Researcher: The surface this nanobody covers is mainly a strand of a GIY-YIG domain-containing protein from Alphaproteobacteria.

The target is: MADKPTSAGHVSPPRGLKPHHPTPNYVYLIATCDAGQTRSYVGWTTDLEKRLAAHNAGTGAKSTRGRQWRLIHSEVFKTRGEAMAREYALKKDRSARRALMHAAGLDGGSV

The starting nanobody is: QVQLVESGGGSVQAGGSLRLSCAASGYTVSKYSNGWFRQAPGKEREGVAALSRSGSFATYADSVKGRFTVSLDNAKNTVYLQMNSLKPEDTALYYCAALRQGYSITLMAEYYDYWGQGTQVTVSA

Co-folded model of the target and the binder:
Amino acid sequence: MADKPTSAGHVSPPRGLKPHHPTPNYVYLIATCDAGQTRSYVGWTTDLEKRLAAHNAGTGAKSTRGRQWRLIHSEVFKTRGEAMAREYALKKDRSARRALMHAAGLDGGSV
Amino acid sequence: QVQLVESGGGSVQAGGSLRLSCAASGYTVSKYSNGWFRQAPGKEREGVAALSRSGSFATYADSVKGRFTVSLDNAKNTVYLQMNSLKPEDTALYYCAALRQGYSITLMAEYYDYWGQGTQVTVSA
């Protein structure tokens, strides 16, 4: 018998018995944490940590380059459509973004 | 250790109101996200309302929008669910829950870290 003692590693899990793992769809608000002028950015993603790291590395979005960002708010949705609709609404709602920034201890700065 | 204790459930006629309370210990309610969930017999648990840290943002299931309001009281370390214009379909066991990442908010139960035991709400026609 030349097989590894743990040949169970060759058996794929049954697909019909997988635990429920909802695909997360995040809408997020980030704010600058580097300069005195506070700026914000709204986006959506399925991987919040990776997306924030991309913004901070300058590979996230053109408008976020050259600044340092921190997460101040996120919302989680079951579907991509819900997240995209919410992202759009939050991008257009300046007063909501100012309230969220204030709750995070920020003065709001320029919009 | 975190503990959540719901109260304020009971029986009420349709059109009536109830206020549920969730007394929290082991954490500060304004630092976490707090949610209300319900489960009727034979149904899956569903999110009803949630409130992000400091009460800064609230979200509601479509079925309760305009009728239910979630809030907190920092001095009492308590989360509330005000339920107005109650309907028979609101009959369920109601749970409060806490999500440690207070900047994150959701009605998806699988994200919540801590749960209460539940309080029964029964709405008769």
């Amino acid at each position: 018998m030349a097989d590894k003692p743990t040949s169970a590693g060759h058996v794929s899990p049954p697909r019909g018995l997988k635990p429920h793992h909802p695909t997360p769809n995040y809408v997020y608000l980030i704010a600058t944490c580097d300069a005195g002028q506070t700026r914000s950015y709204v986006g959506w993603t399925t991987d919040l940590e990776k997306r924030l790291a991309a913004h901070n590395a300058g590979t996230g979005a053109k408008s976020t380059r050259g600044r340092q960002w921190r997460l101040i708010h996120s919302e989680v949705f079951k579907t991509r459509g819900e997240a995209m609709a919410r992202e759009y609404a939050l991008k257009k709602d300046r007063s909501a973004r100012r309230a969220l920034m204030h709750a995070a201890g920020l003065d709001g700065g320029s919009v | 250790q975190v503990q959540l204790v719901e109260s304020g459930g009971g029986s009420v006629q349709a059109g009536g109101s109830l206020r549920l309370s969730c007394a929290a210990s082991g954490y500060t309610v304004s630092k976490y996200s707090n949610g209300w969930f319900r489960q009727a017999p034979g149904k899956e648990r569903e999110g009803v309302a949630a409130l992000s840290r400091s009460g800064s943002f609230a979200t509601y299931a479509d079925s309760v929008k305009g009728r239910f309001t979630v809030s907190l009281d920092n001095a009492k370390n308590t989360v509330y669910l005000q339920m107005n214009s109650l309907k028979p379909e609101d009959t369920a066991l109601y749970y409060c829950a806490a999500l440690r990442q207070g900047y994150s908010i959701t009605l998806m139960a699988e994200y919540y870290d801590y749960w209460g035991q539940g309080t029964q709400v029964t709405v008769s026609a």

What holds them together?

Modeller: Numbering each chain sequentially, the binder's CDR3 pairs backbone to backbone with the target's Ser74 and Val76, while CDR2 reaches Ile72, His73, Glu75 and Arg86. All structures and changes in binding here are computed, not measured.

Researcher: The binder's Ser104, in CDR3, hydrogen-bonds to the target's Ser74. What does S104I do?

Modeller: It is predicted to be neutral, so the parent sequence stays. Isoleucine only grazes Ser74 and Val76 in a shifted pose, suggesting that the hydrogen bond is dispensable.

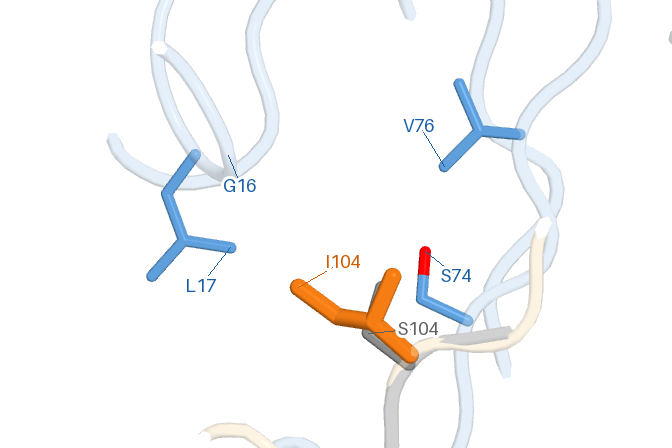
S104I beside Ser74 and Val76, with the old side chain gray, the new one orange and target residues blue. The close-ups each come from a single predicted structure, whose polar contacts are dashed; only those that persist from model to model count as bonds in the text.

Researcher: And F57V/S104T? In CDR2, Phe57 rests against the target's His73, Glu75 and Arg86, while Ser104 bonds to Ser74.

Modeller: Predicted affinity increases, and this variant becomes the parent sequence. Val57 contacts His73 and the helix residue Leu100, and Thr104 retains the hydrogen bond. As the pose shifts, the binder's Ser56 meets Ala99 and Tyr103 gains a backbone hydrogen bond to His73. A smaller side chain may let CDR2 settle against the helix, but neither mutation can be credited alone.

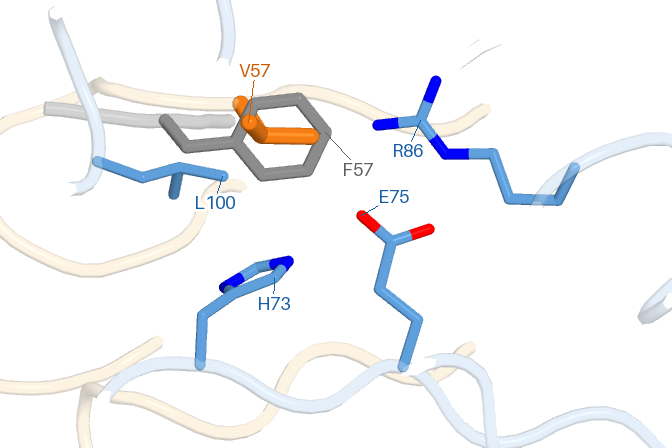
F57V with the target's His73, Glu75, Arg86 and Leu100.

Researcher: What about Y103S/I105G? Both CDR3 residues pair with the target's strand, Tyr103 also touching Pro14 and Leu71, and Ile105 touching Glu75.

Modeller: The pair is predicted to impair binding severely, and no reliable pose emerges. Lost packing and glycine's flexibility could both loosen the pairing.

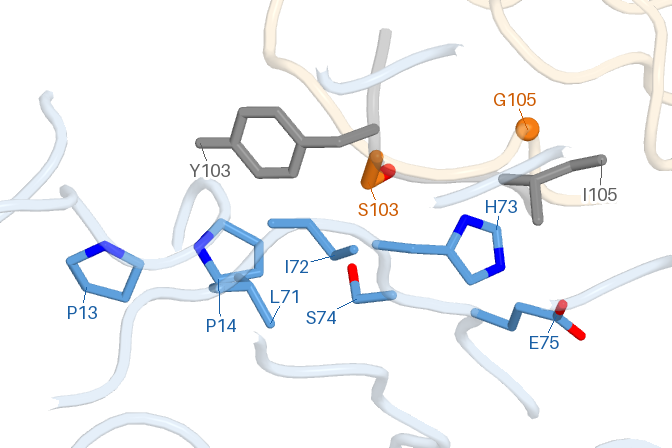
Y103S/I105G with the target's Pro14, Leu71, Ser74 and Glu75.

Researcher: How does T104L/D113Q fare? Thr104 bonds to the target's Ser74, and CDR3's Asp113 forms a salt bridge with Arg15.

Modeller: Predicted affinity hardly changes, and the parent sequence stands. Leu104 lies against Val11, Ser74 and Val76, while Gln113 brushes the target's N-terminal stretch. Nonpolar packing may offset the lost polar contacts.

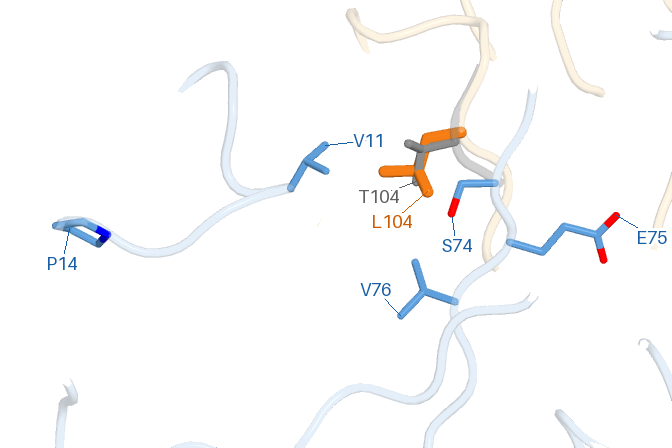
T104L with the target's Val11, Ser74 and Val76.

Researcher: Take T104Y/I105Y. Thr104 bonds to the target's Ser74, while Ile105 pairs with Ser74 and Val76 and touches Glu75.

Modeller: This is predicted to be strongly deleterious. There is no dependable pose, perhaps because adjacent aromatic rings crowd the paired backbones.

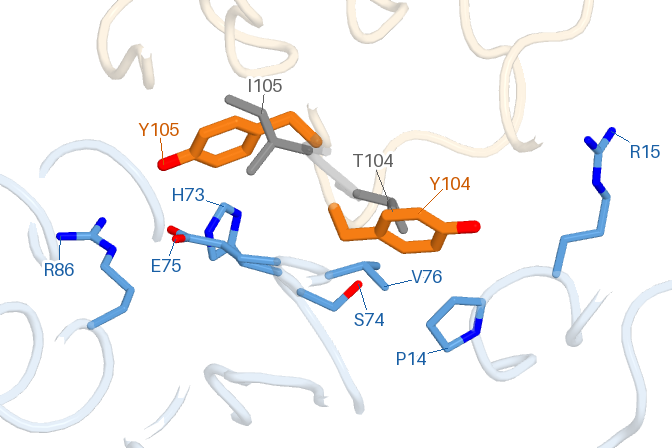
T104Y/I105Y with the target's Ser74, Glu75 and Val76.

Researcher: In V57K/E110Q, Val57 starts against the target's His73 and Leu100, and CDR3's Glu110 only skims His21. What happens?

Modeller: Predicted affinity decreases sharply, with no trustworthy pose. A charged lysine may suit the surface by Leu100 poorly, though this variant alone cannot separate the mutations.

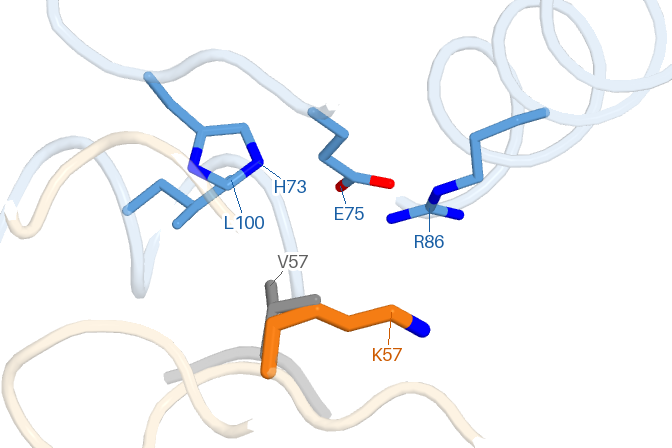
V57K with the target's His73 and Leu100.

Researcher: And Q101Y/T106F in CDR3? Gln101 contacts the target's Arg15, while Thr106 sits against Val76 and hydrogen-bonds to its backbone.

Modeller: They are predicted to diminish binding greatly, leaving the pose uncertain. Phenylalanine adds bulk and lacks threonine's hydroxyl, which could matter, but Tyr101 may contribute too.

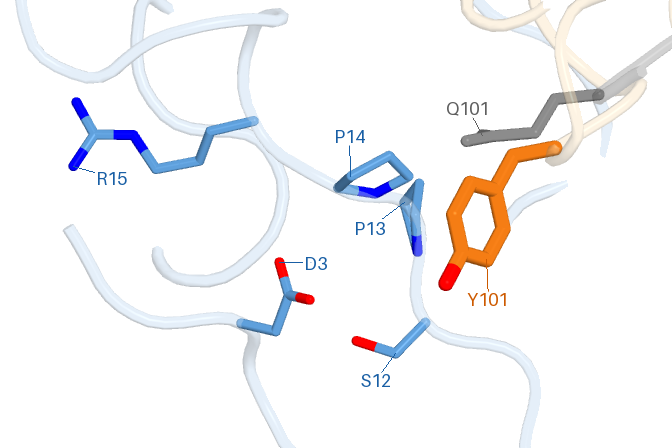
Q101Y with the target's Pro13, Pro14 and Arg15.

Researcher: What of T104S/M108Y? Thr104 bonds to the target's Ser74, and CDR3's Met108 lies across Val76, Phe77 and Lys78.

Modeller: The variant is predicted to impair binding heavily. Ser104 keeps its bond, and Tyr108 keeps methionine's partners while adding a hydrogen bond to the Lys78 backbone. However, the pose shifts: the binder's Arg53 leaves Ala103, and the bonds from Tyr103 to His73 and Thr106 to Val76 disappear. The local gain seems to cost more elsewhere.

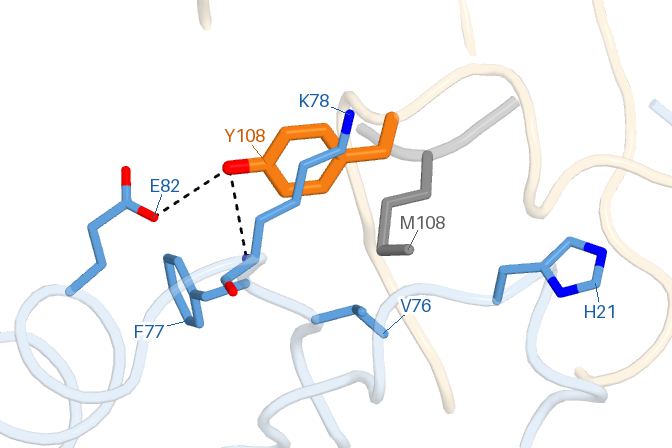
M108Y with the target's Val76, Phe77 and Lys78.

Researcher: What does Y103V do alone? Tyr103 touches the target's Pro14 and Leu71 and makes backbone bonds with His73 and Ser74.

Modeller: Predicted affinity decreases steeply. The binder adopts another pose, with Val103 against Tyr26 and Val76. Losing the backbone pairing here probably hurts, though the contacts do not explain why valine abandons it.

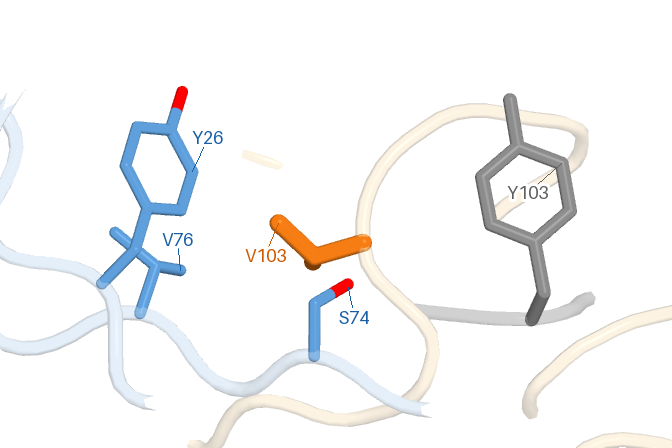
Y103V with the target's Tyr26, Ser74 and Val76.

Researcher: And R53T/S54V in CDR2? Arg53 hydrogen-bonds to the target's Ile72 backbone and leans on Ala103, which Ser54 just brushes.

Modeller: This is predicted to be deleterious. Val54 now packs against Ala103, and the binder's Ile105 and Met108 gain contacts with His73 and His21 respectively. But Thr53 makes no bond to Ile72, plausibly because it lacks arginine's reach.

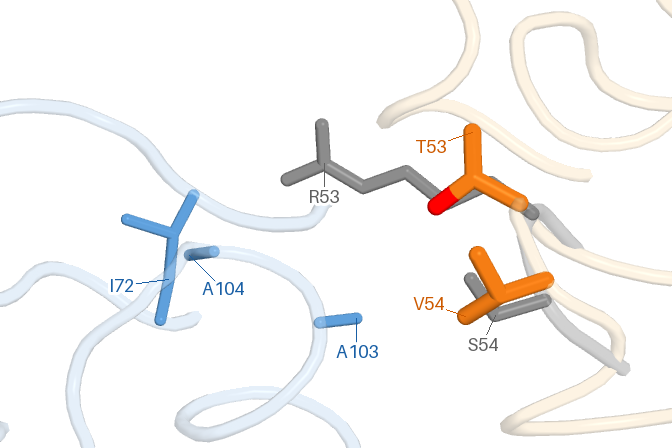
R53T/S54V with the target's Ile72, Ala103 and Ala104.

Researcher: Consider Y103H/Y111V. Tyr103 touches the target's Pro14 and Leu71 and bonds to the strand, while CDR3's Tyr111 covers Val76 and makes a backbone bond with Arg15.

Modeller: Together they are predicted to diminish binding markedly. His103 keeps Leu71 and the Ser74 pairing, but Val111 has no lasting contact, and CDR2 loses its packing against Ala99 and Ala103. Uncovering Val76 may be costly, although the histidine could share responsibility.

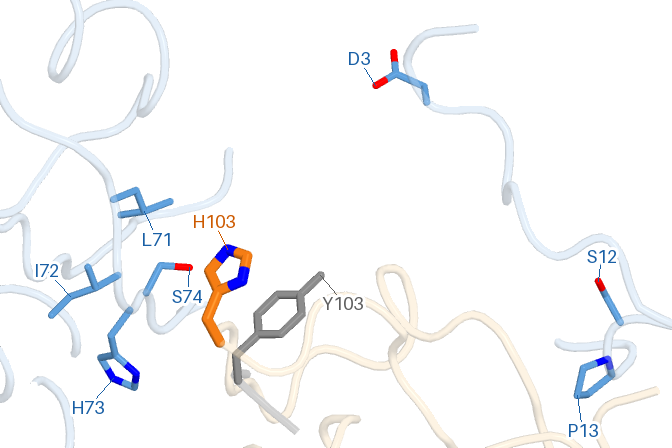
Y103H with the target's Leu71, His73 and Ser74.

Researcher: What about E110Q by itself, where the glutamate only skims the target's His21?

Modeller: It is predicted to be neutral and is not kept, although Gln110 packs against His21 and hydrogen-bonds to it. That points to the lysine as the likely problem in V57K/E110Q.

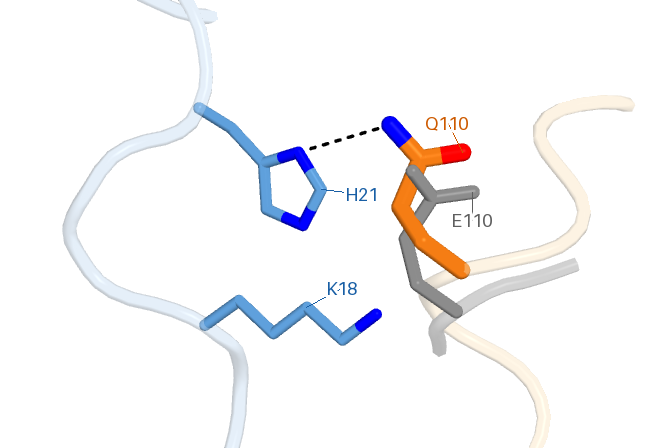
E110Q with the target's Lys18 and His21.

Researcher: And I105K/M108T? Ile105 pairs with the target's strand and touches Glu75, while Met108 spans Val76, Phe77 and Lys78.

Modeller: A large decrease in affinity is predicted. In a different pose, Lys105 pairs only with Ser74, forming no salt bridge to Glu75, and Thr108 scarcely reaches Lys78. Lost nonpolar coverage of the strand is a plausible cause.

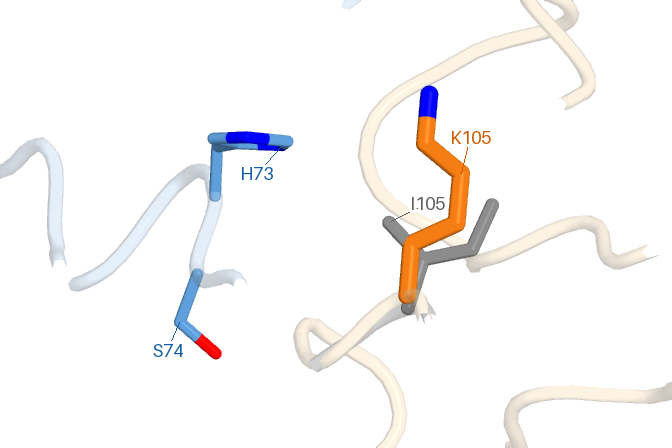
I105K with the target's His73 and Ser74.

Researcher: How about I105M? Again, Ile105 touches the target's Glu75 and pairs with Ser74 and Val76.

Modeller: It is predicted to boost binding and joins the parent sequence. Met105 preserves those contacts and adds His73, probably because its flexible, unbranched chain can spread along the strand. The binder's Val57 gains Ala96, while Arg53 leaves Ala103 and Tyr103 loses its bond to His73.

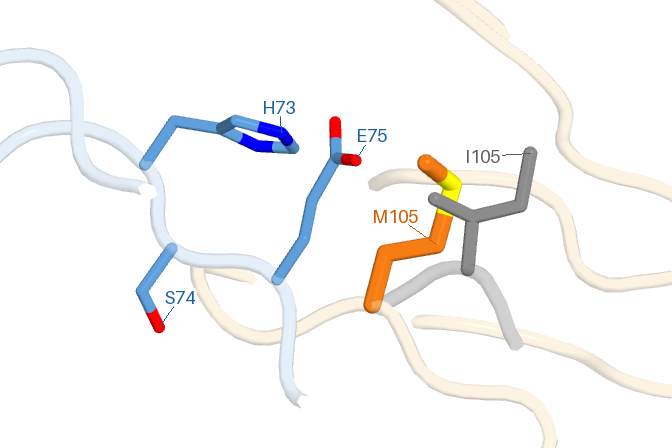
I105M with the target's His73, Ser74 and Glu75.

Researcher: In this parent sequence, Tyr103 touches the target's Leu71 and pairs with Ser74. What does Y103E do?

Modeller: Predicted affinity stays about level, so tyrosine remains. Glu103 gives up Leu71 but keeps the pairing, suggesting that, at least alongside Met105, the backbone matters more than the ring.

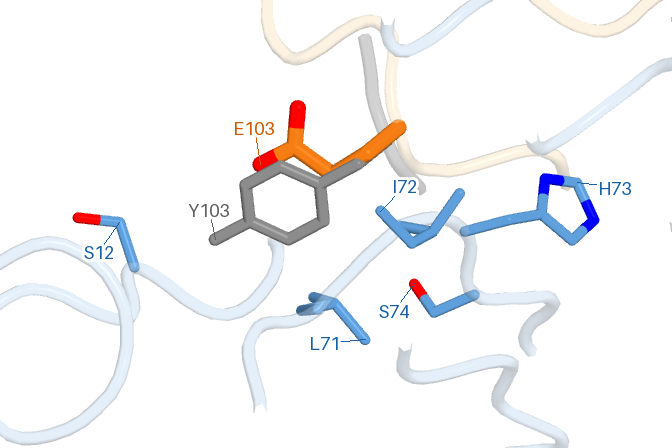
Y103E with the target's Leu71, His73 and Ser74.

Researcher: And R100Q? The binder's Arg100, in CDR3, has no persistent target contact.

Modeller: That is predicted to be neutral and is not carried forward. Glutamine finds no stable partner either, which probably explains why.

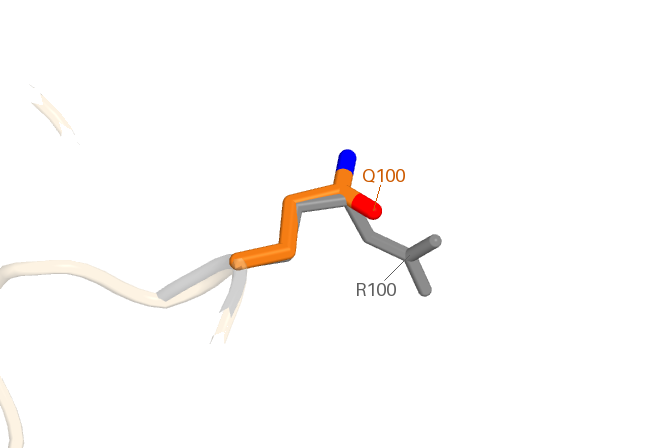
R100Q, with no target residue close enough to draw.

Researcher: Which design is best overall?

Modeller: F57V/S104T/I105M, which has a confidently modelled interface and is predicted to improve binding greatly over the start.

Its sequence is: QVQLVESGGGSVQAGGSLRLSCAASGYTVSKYSNGWFRQAPGKEREGVAALSRSGSVATYADSVKGRFTVSLDNAKNTVYLQMNSLKPEDTALYYCAALRQGYTMTLMAEYYDYWGQGTQVTVSA

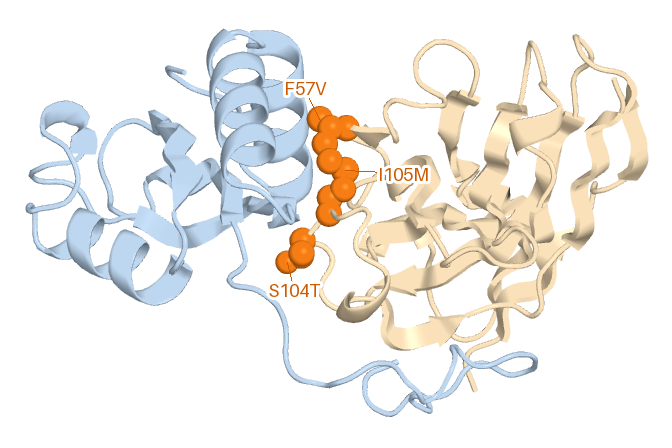
The final complex, with the target pale blue, the binder pale orange and the mutated side chains as orange spheres.

Researcher: So what does this target want from a binder?

Modeller: The predictions favor preserving CDR3's backbone pairing, through binder positions 103 and 105, with the target's Ser74 and Val76. Methionine suits 105, lying over His73 and Glu75, while Thr106, Met108 and Tyr111 surround Val76. Position 103 accepts tyrosine or, in the final design, glutamate, and 104 tolerates small polar or aliphatic side chains. In CDR2, the predictions favor Arg53 reaching the Ile72 backbone and a compact nonpolar residue at 57 facing Ala96 and Leu100.

They disfavor valine at 103 and probably lysine at 57. On the evidence of paired mutations only, they also disfavor new aromatic rings at 104 to 106 or 108, glycine or lysine at 105, and shorter side chains at 53, 108 or 111.